# Designing a minibinder for a PemK-like protein

Target, a PemK-like protein: MALYYHPKQGDVLLCDFTRGFVAPEMLKIRKVVVISPTATHNRKLCTVVPISSTAPEIQHDWHHLLRTNPLQSDGYKALWVKCDMIYTVSFERLDKLHRKTRSKGREYFVPRLCTEDMRGVISGVKAYLPL

Starting binder: GRQRRLAVQLYRVFQSGKRNMEPYGITDPKFVRLYLKYLKKNYSRSPLQRKIIREMEEVARETKANPAKFFAAVEEKTSLGKYKKEAQ

Predicted starting complex, target first:
Amino acid sequence: MALYYHPKQGDVLLCDFTRGFVAPEMLKIRKVVVISPTATHNRKLCTVVPISSTAPEIQHDWHHLLRTNPLQSDGYKALWVKCDMIYTVSFERLDKLHRKTRSKGREYFVPRLCTEDMRGVISGVKAYLPL
Amino acid sequence: GRQRRLAVQLYRVFQSGKRNMEPYGITDPKFVRLYLKYLKKNYSRSPLQRKIIREMEEVARETKANPAKFFAAVEEKTSLGKYKKEAQ
Repeated sequence: MALYYHPKQGDVLLCDFTRGFVAPEMLKIRKVVVISPTATHNRKLCTVVPISSTAPEIQHDWHHLLRTNPLQSDGYKALWVKCDMIYTVSFERLDKLHRKTRSKGREYFVPRLCTEDMRGVISGVKAYLPL
Repeated sequence: GRQRRLAVQLYRVFQSGKRNMEPYGITDPKFVRLYLKYLKKNYSRSPLQRKIIREMEEVARETKANPAKFFAAVEEKTSLGKYKKEAQ
């Protein structure tokens, strides 16, 4: 698991939180949204926030319900971005999303948030870190 | 309180589901059944959410799980519609 290219702001990727974290931090491989500006990614780091299908018990302004599900399967599921869980991670932790095909193993893809959802995520980050 | 906040959350989730299912071949009743199964599993945290989901299941029966008819009828025929203004 390691990206070989510079991700773009708004990309949805897999992020490996299984090593070097402790509860109640993220402890699983999770889908994340890249929130750092694309121009800053040449140092092989980017900042991400996680996507969860679990609704927050108390909904705060830093919980963004995606208006448009960027995943091509299971579009009926509500996806929540936890904009308070801000991580700067190495590209070593990142990978493209994938799905199995019936004929040839895995197909890789990188969805992107639409403009409205990206604004919502940034607004959630700003609500948590009032800048 | 809590039950009302969770009902408002369910309204927002319903609108998200309606918007996202419309492009994916909304004529197949299977998608309404999958959607309700998903809601029952993930949005049954309060008695009010469970009541609203039971009402939505009744709408699904009445509309024979036709997705366009189902999504059009839920706000009008269930108590979920009560939470529209607060969710906006």

All structures and outcomes here are computed by a structural model and have not been verified by measurement.

## Variant 1

Binder Gln9 hydrogen-bonds to the target's Pro56 backbone and rests against Trp80, while binder Tyr43 lies on target Ala55 and hydrogen-bonds to Trp80. What does Gln9Tyr + Tyr43Val do?

Prediction: Computed binding drops sharply. Tyr9 lies against target Gln59 instead, and Val43 makes no lasting contact. Both residues lose their hold on Trp80, a plausible cause.

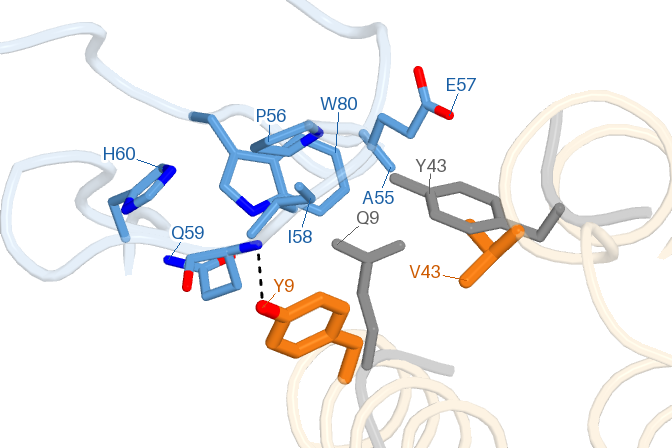
Gln9Tyr + Tyr43Val near target Pro56, Gln59 and Trp80, with old side chains gray, new ones orange and target residues blue. The close-ups each come from a single predicted structure, whose polar contacts are dashed; the discussion ignores those that don't recur across predictions.

## Variant 2

Binder Tyr38, in helix 2, nestles against target Tyr76 and Lys77 and hydrogen-bonds to the Ala78 backbone. How does Gln9Phe + Tyr38Asp fare?

Prediction: The pair is predicted to be very harmful. The model cannot place the binder reliably. Phenylalanine lacks glutamine's hydrogen-bonding amide, and aspartate replaces a broad ring with a small charged group; either could be responsible.

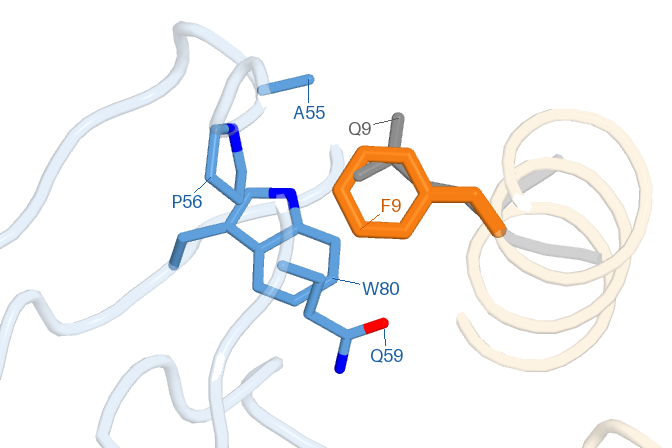
Gln9Phe near target Pro56, Gln59 and Trp80.

## Variant 3

Gln9His + Tyr38Leu keeps one site polar and the other hydrophobic. Can these residues take over the contacts around target Trp80 and Tyr76?

Prediction: Binding is predicted to be severely impaired, and the binder's position is uncertain. Matching polarity seems insufficient: histidine is shaped differently from glutamine, and leucine has no hydroxyl.

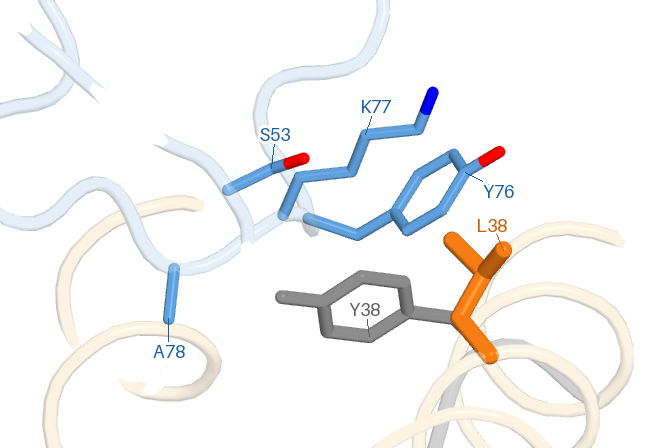
Tyr38Leu, overlaid on the earlier design's pose, near target Tyr76, Lys77 and Ala78.

## Variant 4

Binder Arg2 forms a salt bridge with target Glu57. What follows from Arg2His + Gln9Tyr?

Prediction: Computed binding falls steeply. His2 has no steady partner. Tyr9 hydrogen-bonds to target Gln59 but leaves Pro56 and Trp80, so its new bonds apparently cannot offset the losses.

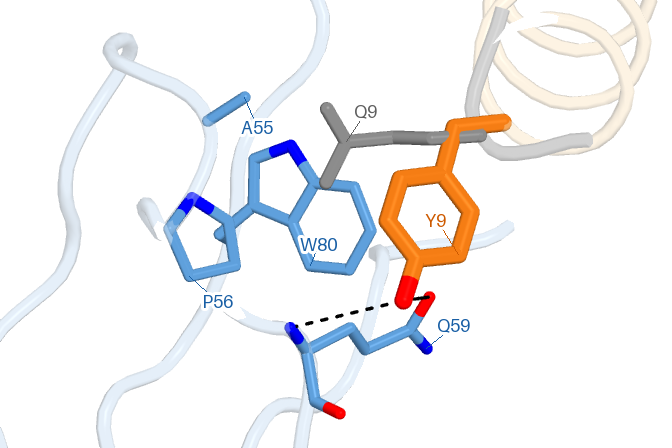
Gln9Tyr near target Pro56, Gln59 and Trp80.

## Variant 5

Binder Arg12, a helical turn beyond Gln9, hydrogen-bonds to target Gln59. What happens with the conservative pair Gln9Asn + Arg12Lys?

Prediction: It is predicted to impair binding greatly. Asn9 still bonds to the target's Pro56 backbone and Lys12 to Gln59, but the shorter Asn9 no longer rests on Trp80. That packing may matter more than the preserved bonds.

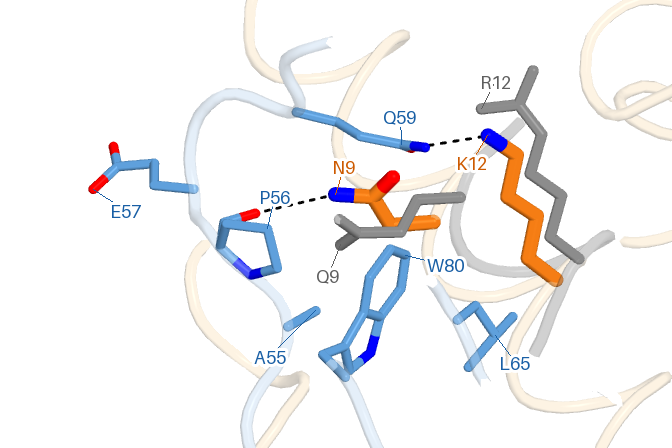
Gln9Asn + Arg12Lys near target Pro56, Gln59 and Trp80.

## Variant 6

Binder Val13 sits against target Ala78. Gln9Ser + Val13Phe shrinks one side chain of helix 1 and enlarges another. What is the effect?

Prediction: Computed binding goes far down, with no dependable binding arrangement. Serine may be too short to reach target Trp80, and phenylalanine may crowd Ala78.

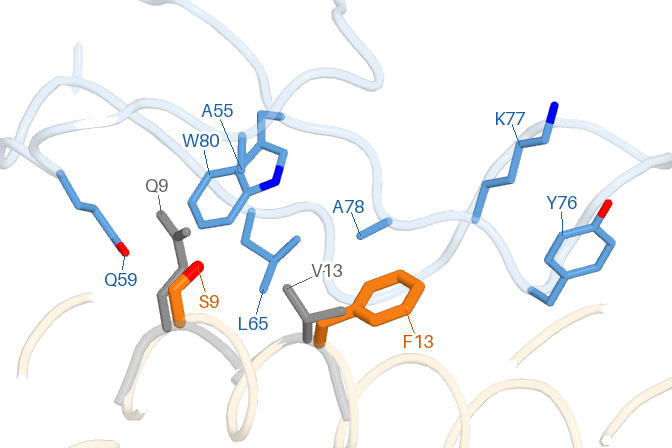
Gln9Ser + Val13Phe, overlaid on the earlier design's pose, near target Ala78 and Trp80.

## Variant 7

Binder Met21 and Tyr38 both touch target Tyr76. How does Met21Ile + Tyr38Ala perform?

Prediction: These mutations are predicted to be highly harmful, leaving the docking unresolved. Removing the Tyr38 ring probably strips much of the cover from target Tyr76, though branched isoleucine could also fit poorly.

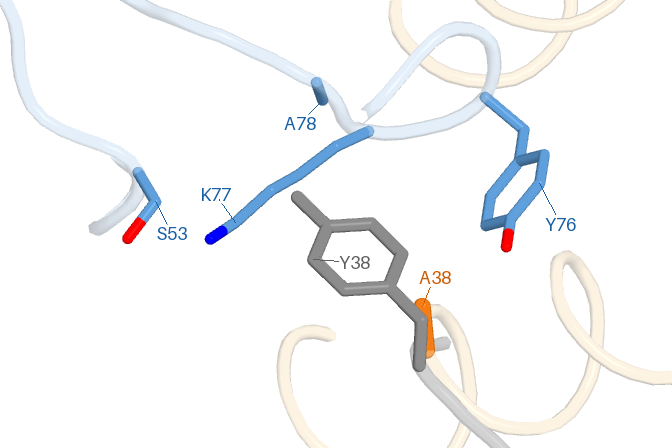
Tyr38Ala near target Tyr76, Lys77 and Ala78.

## Variant 8

Binder Tyr38 and Tyr43 each combine packing with a hydrogen bond, to the target's Ala78 backbone and Trp80 respectively. Can Tyr38Gln + Tyr43Lys substitute?

Prediction: A large loss of binding is predicted, and no convincing complex emerges. Both replacements can hydrogen-bond, but these flexible chains presumably cannot supply a ring's flat surface.

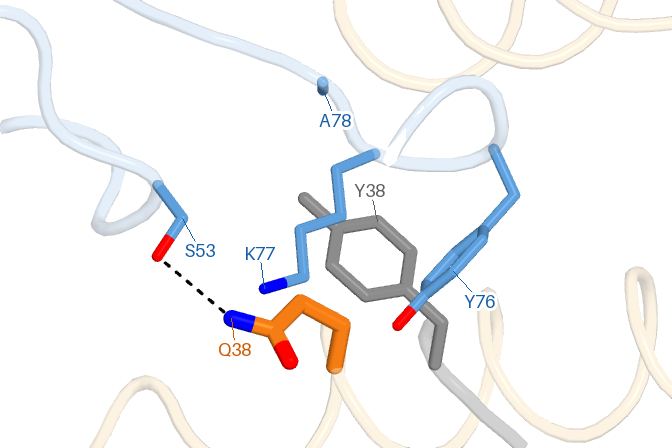
Tyr38Gln near target Tyr76, Lys77 and Ala78.

## Variant 9

Binder Leu6 grazes target Glu57. Arg45, in a binder loop, lies on target Ala55 and hydrogen-bonds to the Ala55 and Pro56 backbones. What does Leu6Val + Arg45Lys do?

Prediction: The pair is predicted to be harmless but brings no gain, so the starting binder stays. Val6 makes no steady contact, and Lys45 forms a salt bridge with target Glu57 as binder Arg2 loses its own. Binder Gln9 switches its bond from target Pro56 to Gln59 while staying on Trp80. These polar contacts appear interchangeable.

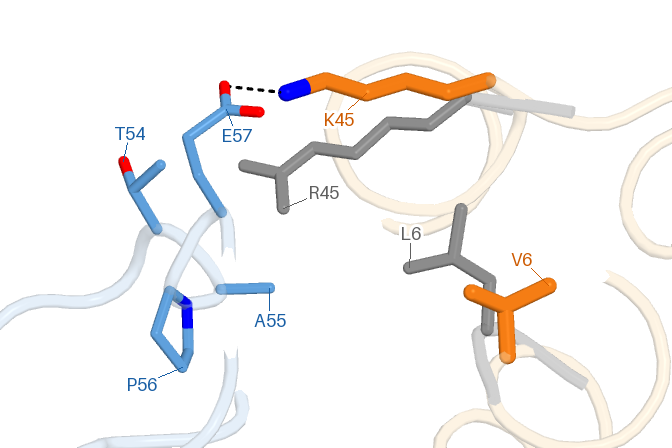
Leu6Val + Arg45Lys near target Ala55, Pro56 and Glu57.

## Variant 10

Binder Gly25 is a loop residue with no regular target contact. What happens with Gly25Glu + Tyr38His, which puts a different ring beside target Tyr76?

Prediction: Computed binding declines drastically, and the binder's placement is unreliable. Histidine may be too small and polar to replace tyrosine, although losing glycine could also strain the loop.

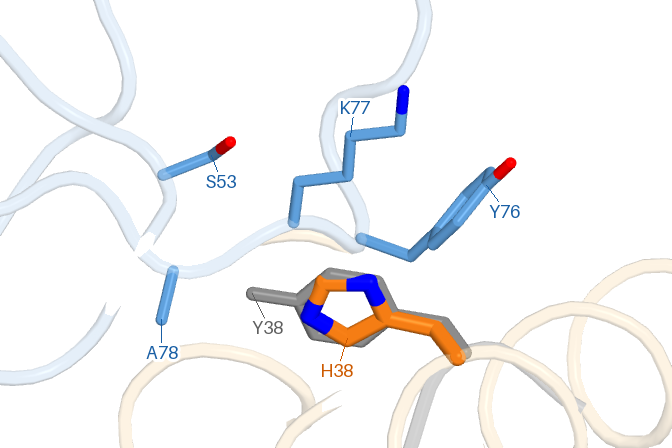
Tyr38His, overlaid on the earlier design's pose, near target Tyr76, Lys77 and Ala78.

## Variant 11

Binder Asn20 hydrogen-bonds to the backbones of target Arg67 and Asn69 and touches Thr68 and Asn69. How does Asn20Val + Arg45Gly fare?

Prediction: It is predicted to be strongly harmful. Val20 leans on target Asn69 and Gly75, but its side chain cannot hydrogen-bond, and Gly45 offers no lasting contact. Lost backbone bonds or a floppier binder loop could explain the result.

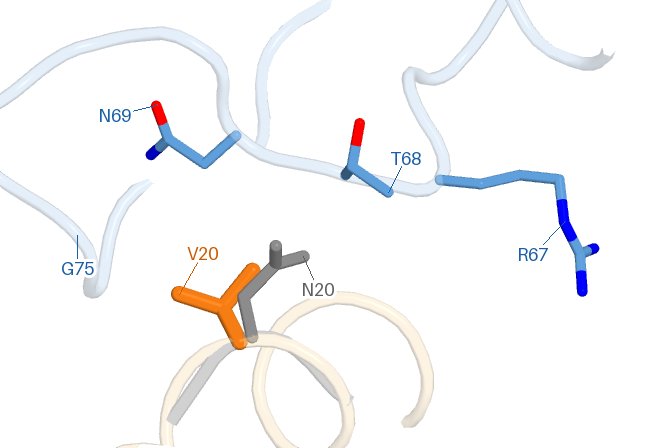
Asn20Val near target Arg67, Thr68, Asn69 and Gly75.

## Variant 12

Binder Leu34 touches target Tyr76. What follows when Leu34Ala + Arg45Gln trims it and removes the charge beside target Ala55 and Pro56?

Prediction: Computed binding is essentially unchanged, and the starting binder remains the best design so far. Ala34 still reaches target Tyr76, while Gln45 only brushes Ala55, Pro56 and Glu57. The Arg2 salt bridge also disappears. Neither binder arginine seems essential, which casts suspicion on Gln9Tyr in variant 4 and Asn20Val in variant 11.

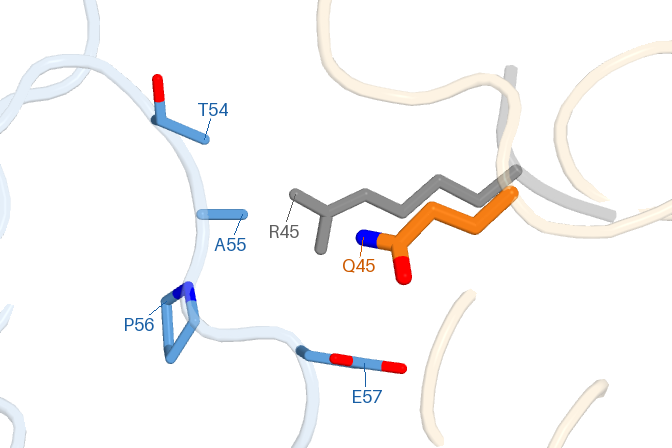
Arg45Gln near target Ala55, Pro56 and Glu57.

## Variant 13

Binder Ser16 skims target Leu65, Leu66 and Arg67, and nearby binder Arg12 bonds to target Gln59. What does the hydrophobic pair Arg12Leu + Ser16Val do?

Prediction: It is predicted to improve binding, and becomes the best design so far. Val16 settles against target Leu65, Leu12 lightly touches Gln59 and Leu65, and binder Gln9 picks up a bond to Gln59. Covering the greasy Leu65 side chain is a likely benefit, though neither mutation is tested alone.

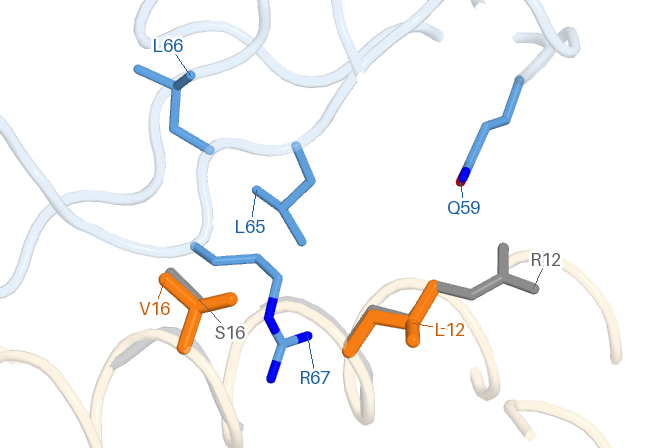
Arg12Leu + Ser16Val near target Gln59, Leu65 and Arg67.

## Variant 14

Binder Lys51, in helix 3, and Lys82, in helix 5, have no steady target contacts. What is the effect of adding Lys51Arg + Lys82Glu to variant 13?

Prediction: Computed binding goes up, making this the best design so far. Neither new residue engages the target, so contacts do not explain the gain. An effect on the binder's fold or overall charge is possible.

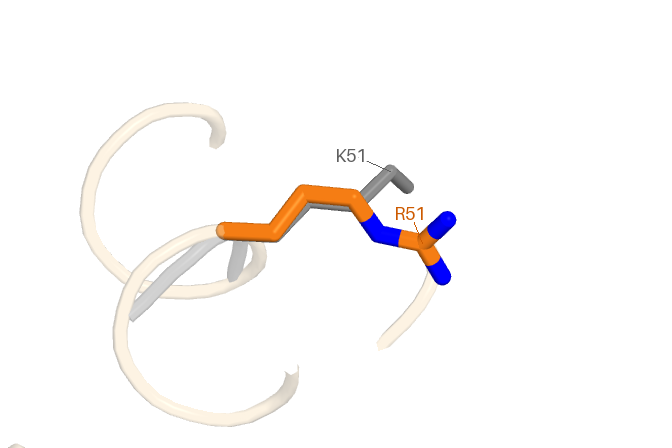
Lys51Arg, with no target residue close enough to draw.

## Variant 15

Binder Asn66, in a loop, and Lys77, in helix 4, also lack regular target contacts. How does Asn66Asp + Lys77Arg compare with variant 14?

Prediction: The pair is predicted to be harmless, with no benefit, and is not kept. Both residues stay unengaged, which fits the neutral result.

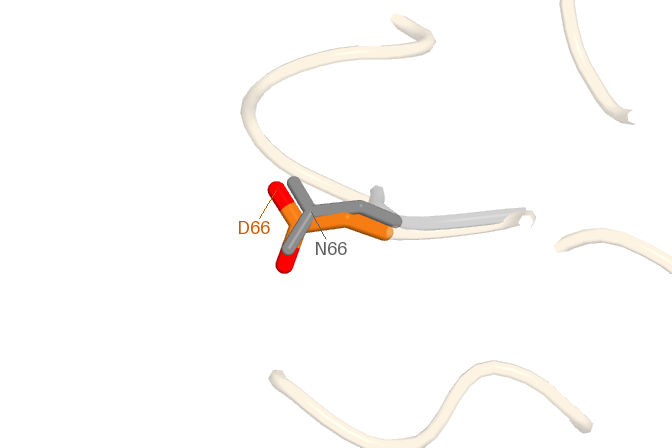
Asn66Asp, with no target residue close enough to draw.

## Variant 16

Binder Pro23 has no steady target partner, while Tyr35 lies against target Tyr76. What does Pro23Glu + Tyr35Ser do to variant 14?

Prediction: Computed binding holds about level, so variant 14 stays. Glu23 grazes target Thr68, and Ser35 hardly reaches Tyr76. Binder Met21 also leaves Tyr76, while Val16 gains contact with target Arg67 and Ala78. The Tyr35 ring appears dispensable here.

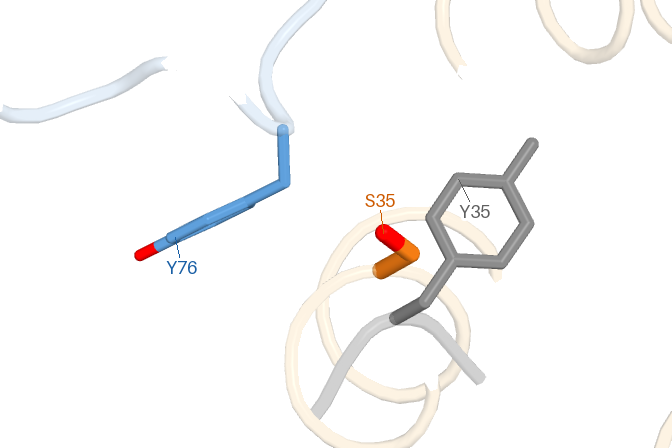
Tyr35Ser near target Tyr76.

## Variant 17

Binder Tyr35 and Tyr38 both meet target Tyr76. How does variant 14 respond to Tyr35Phe + Tyr38Leu?

Prediction: Binding is predicted to suffer heavily, and the mutations are dropped. Phe35 stays on target Tyr76, but Leu38 touches only Lys77, giving up Tyr76 and the Ala78 backbone bond. Since even serine is tolerated at position 35, Tyr38Leu is the likelier cause.

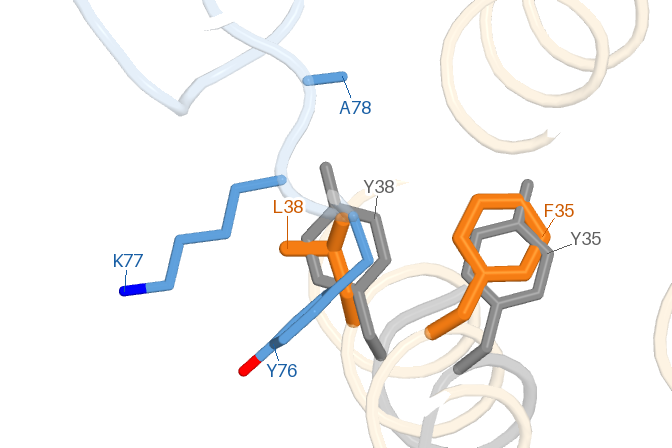
Tyr35Phe + Tyr38Leu near target Tyr76, Lys77 and Ala78.

## The final design

The best overall is variant 14, carrying Arg12Leu + Ser16Val + Lys51Arg + Lys82Glu. Its predicted binding is far better than the starting binder's, and its interface is modelled with confidence.

Final binder: GRQRRLAVQLYLVFQVGKRNMEPYGITDPKFVRLYLKYLKKNYSRSPLQRRIIREMEEVARETKANPAKFFAAVEEKTSLGEYKKEAQ

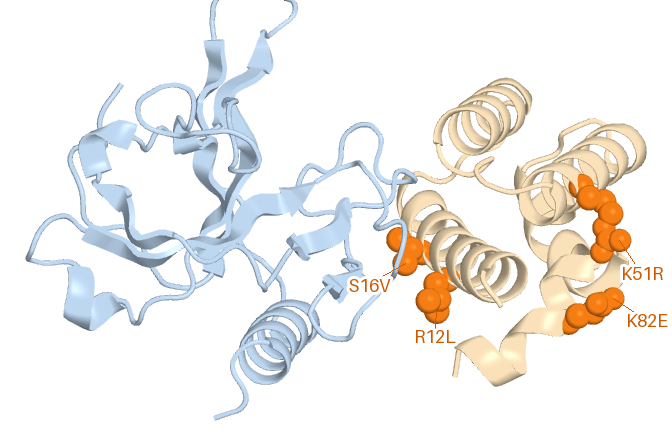
The final complex, with the target pale blue, the binder pale orange and side chains that differ from the start as orange spheres.

## What this target wants from a binder

The predictions favor glutamine at binder position 9, long enough to rest on target Trp80 while hydrogen-bonding to Pro56 or Gln59. They also favor tyrosine at 38, covering target Tyr76 and Lys77 and bonding to the Ala78 backbone. Every variant that replaces either is predicted to bind far worse, although each carries a second mutation.

With less evidence, they favor Asn20 for bonding to the target's Arg67 and Asn69 backbones, Tyr43 against target Ala55 and Trp80, and a compact Val13 beside target Ala78. Hydrophobic residues at binder positions 12 and 16, near target Leu65, are predicted to be helpful together, as are Arg51 and Glu82 away from the interface.

Binder positions 6, 23, 34, 35 and 45 tolerate some change, and a salt bridge to target Glu57 looks optional. The changes to avoid are rings or shorter side chains at 9, smaller residues at 38 or 43, and loss of the hydrogen-bonding amide at 20.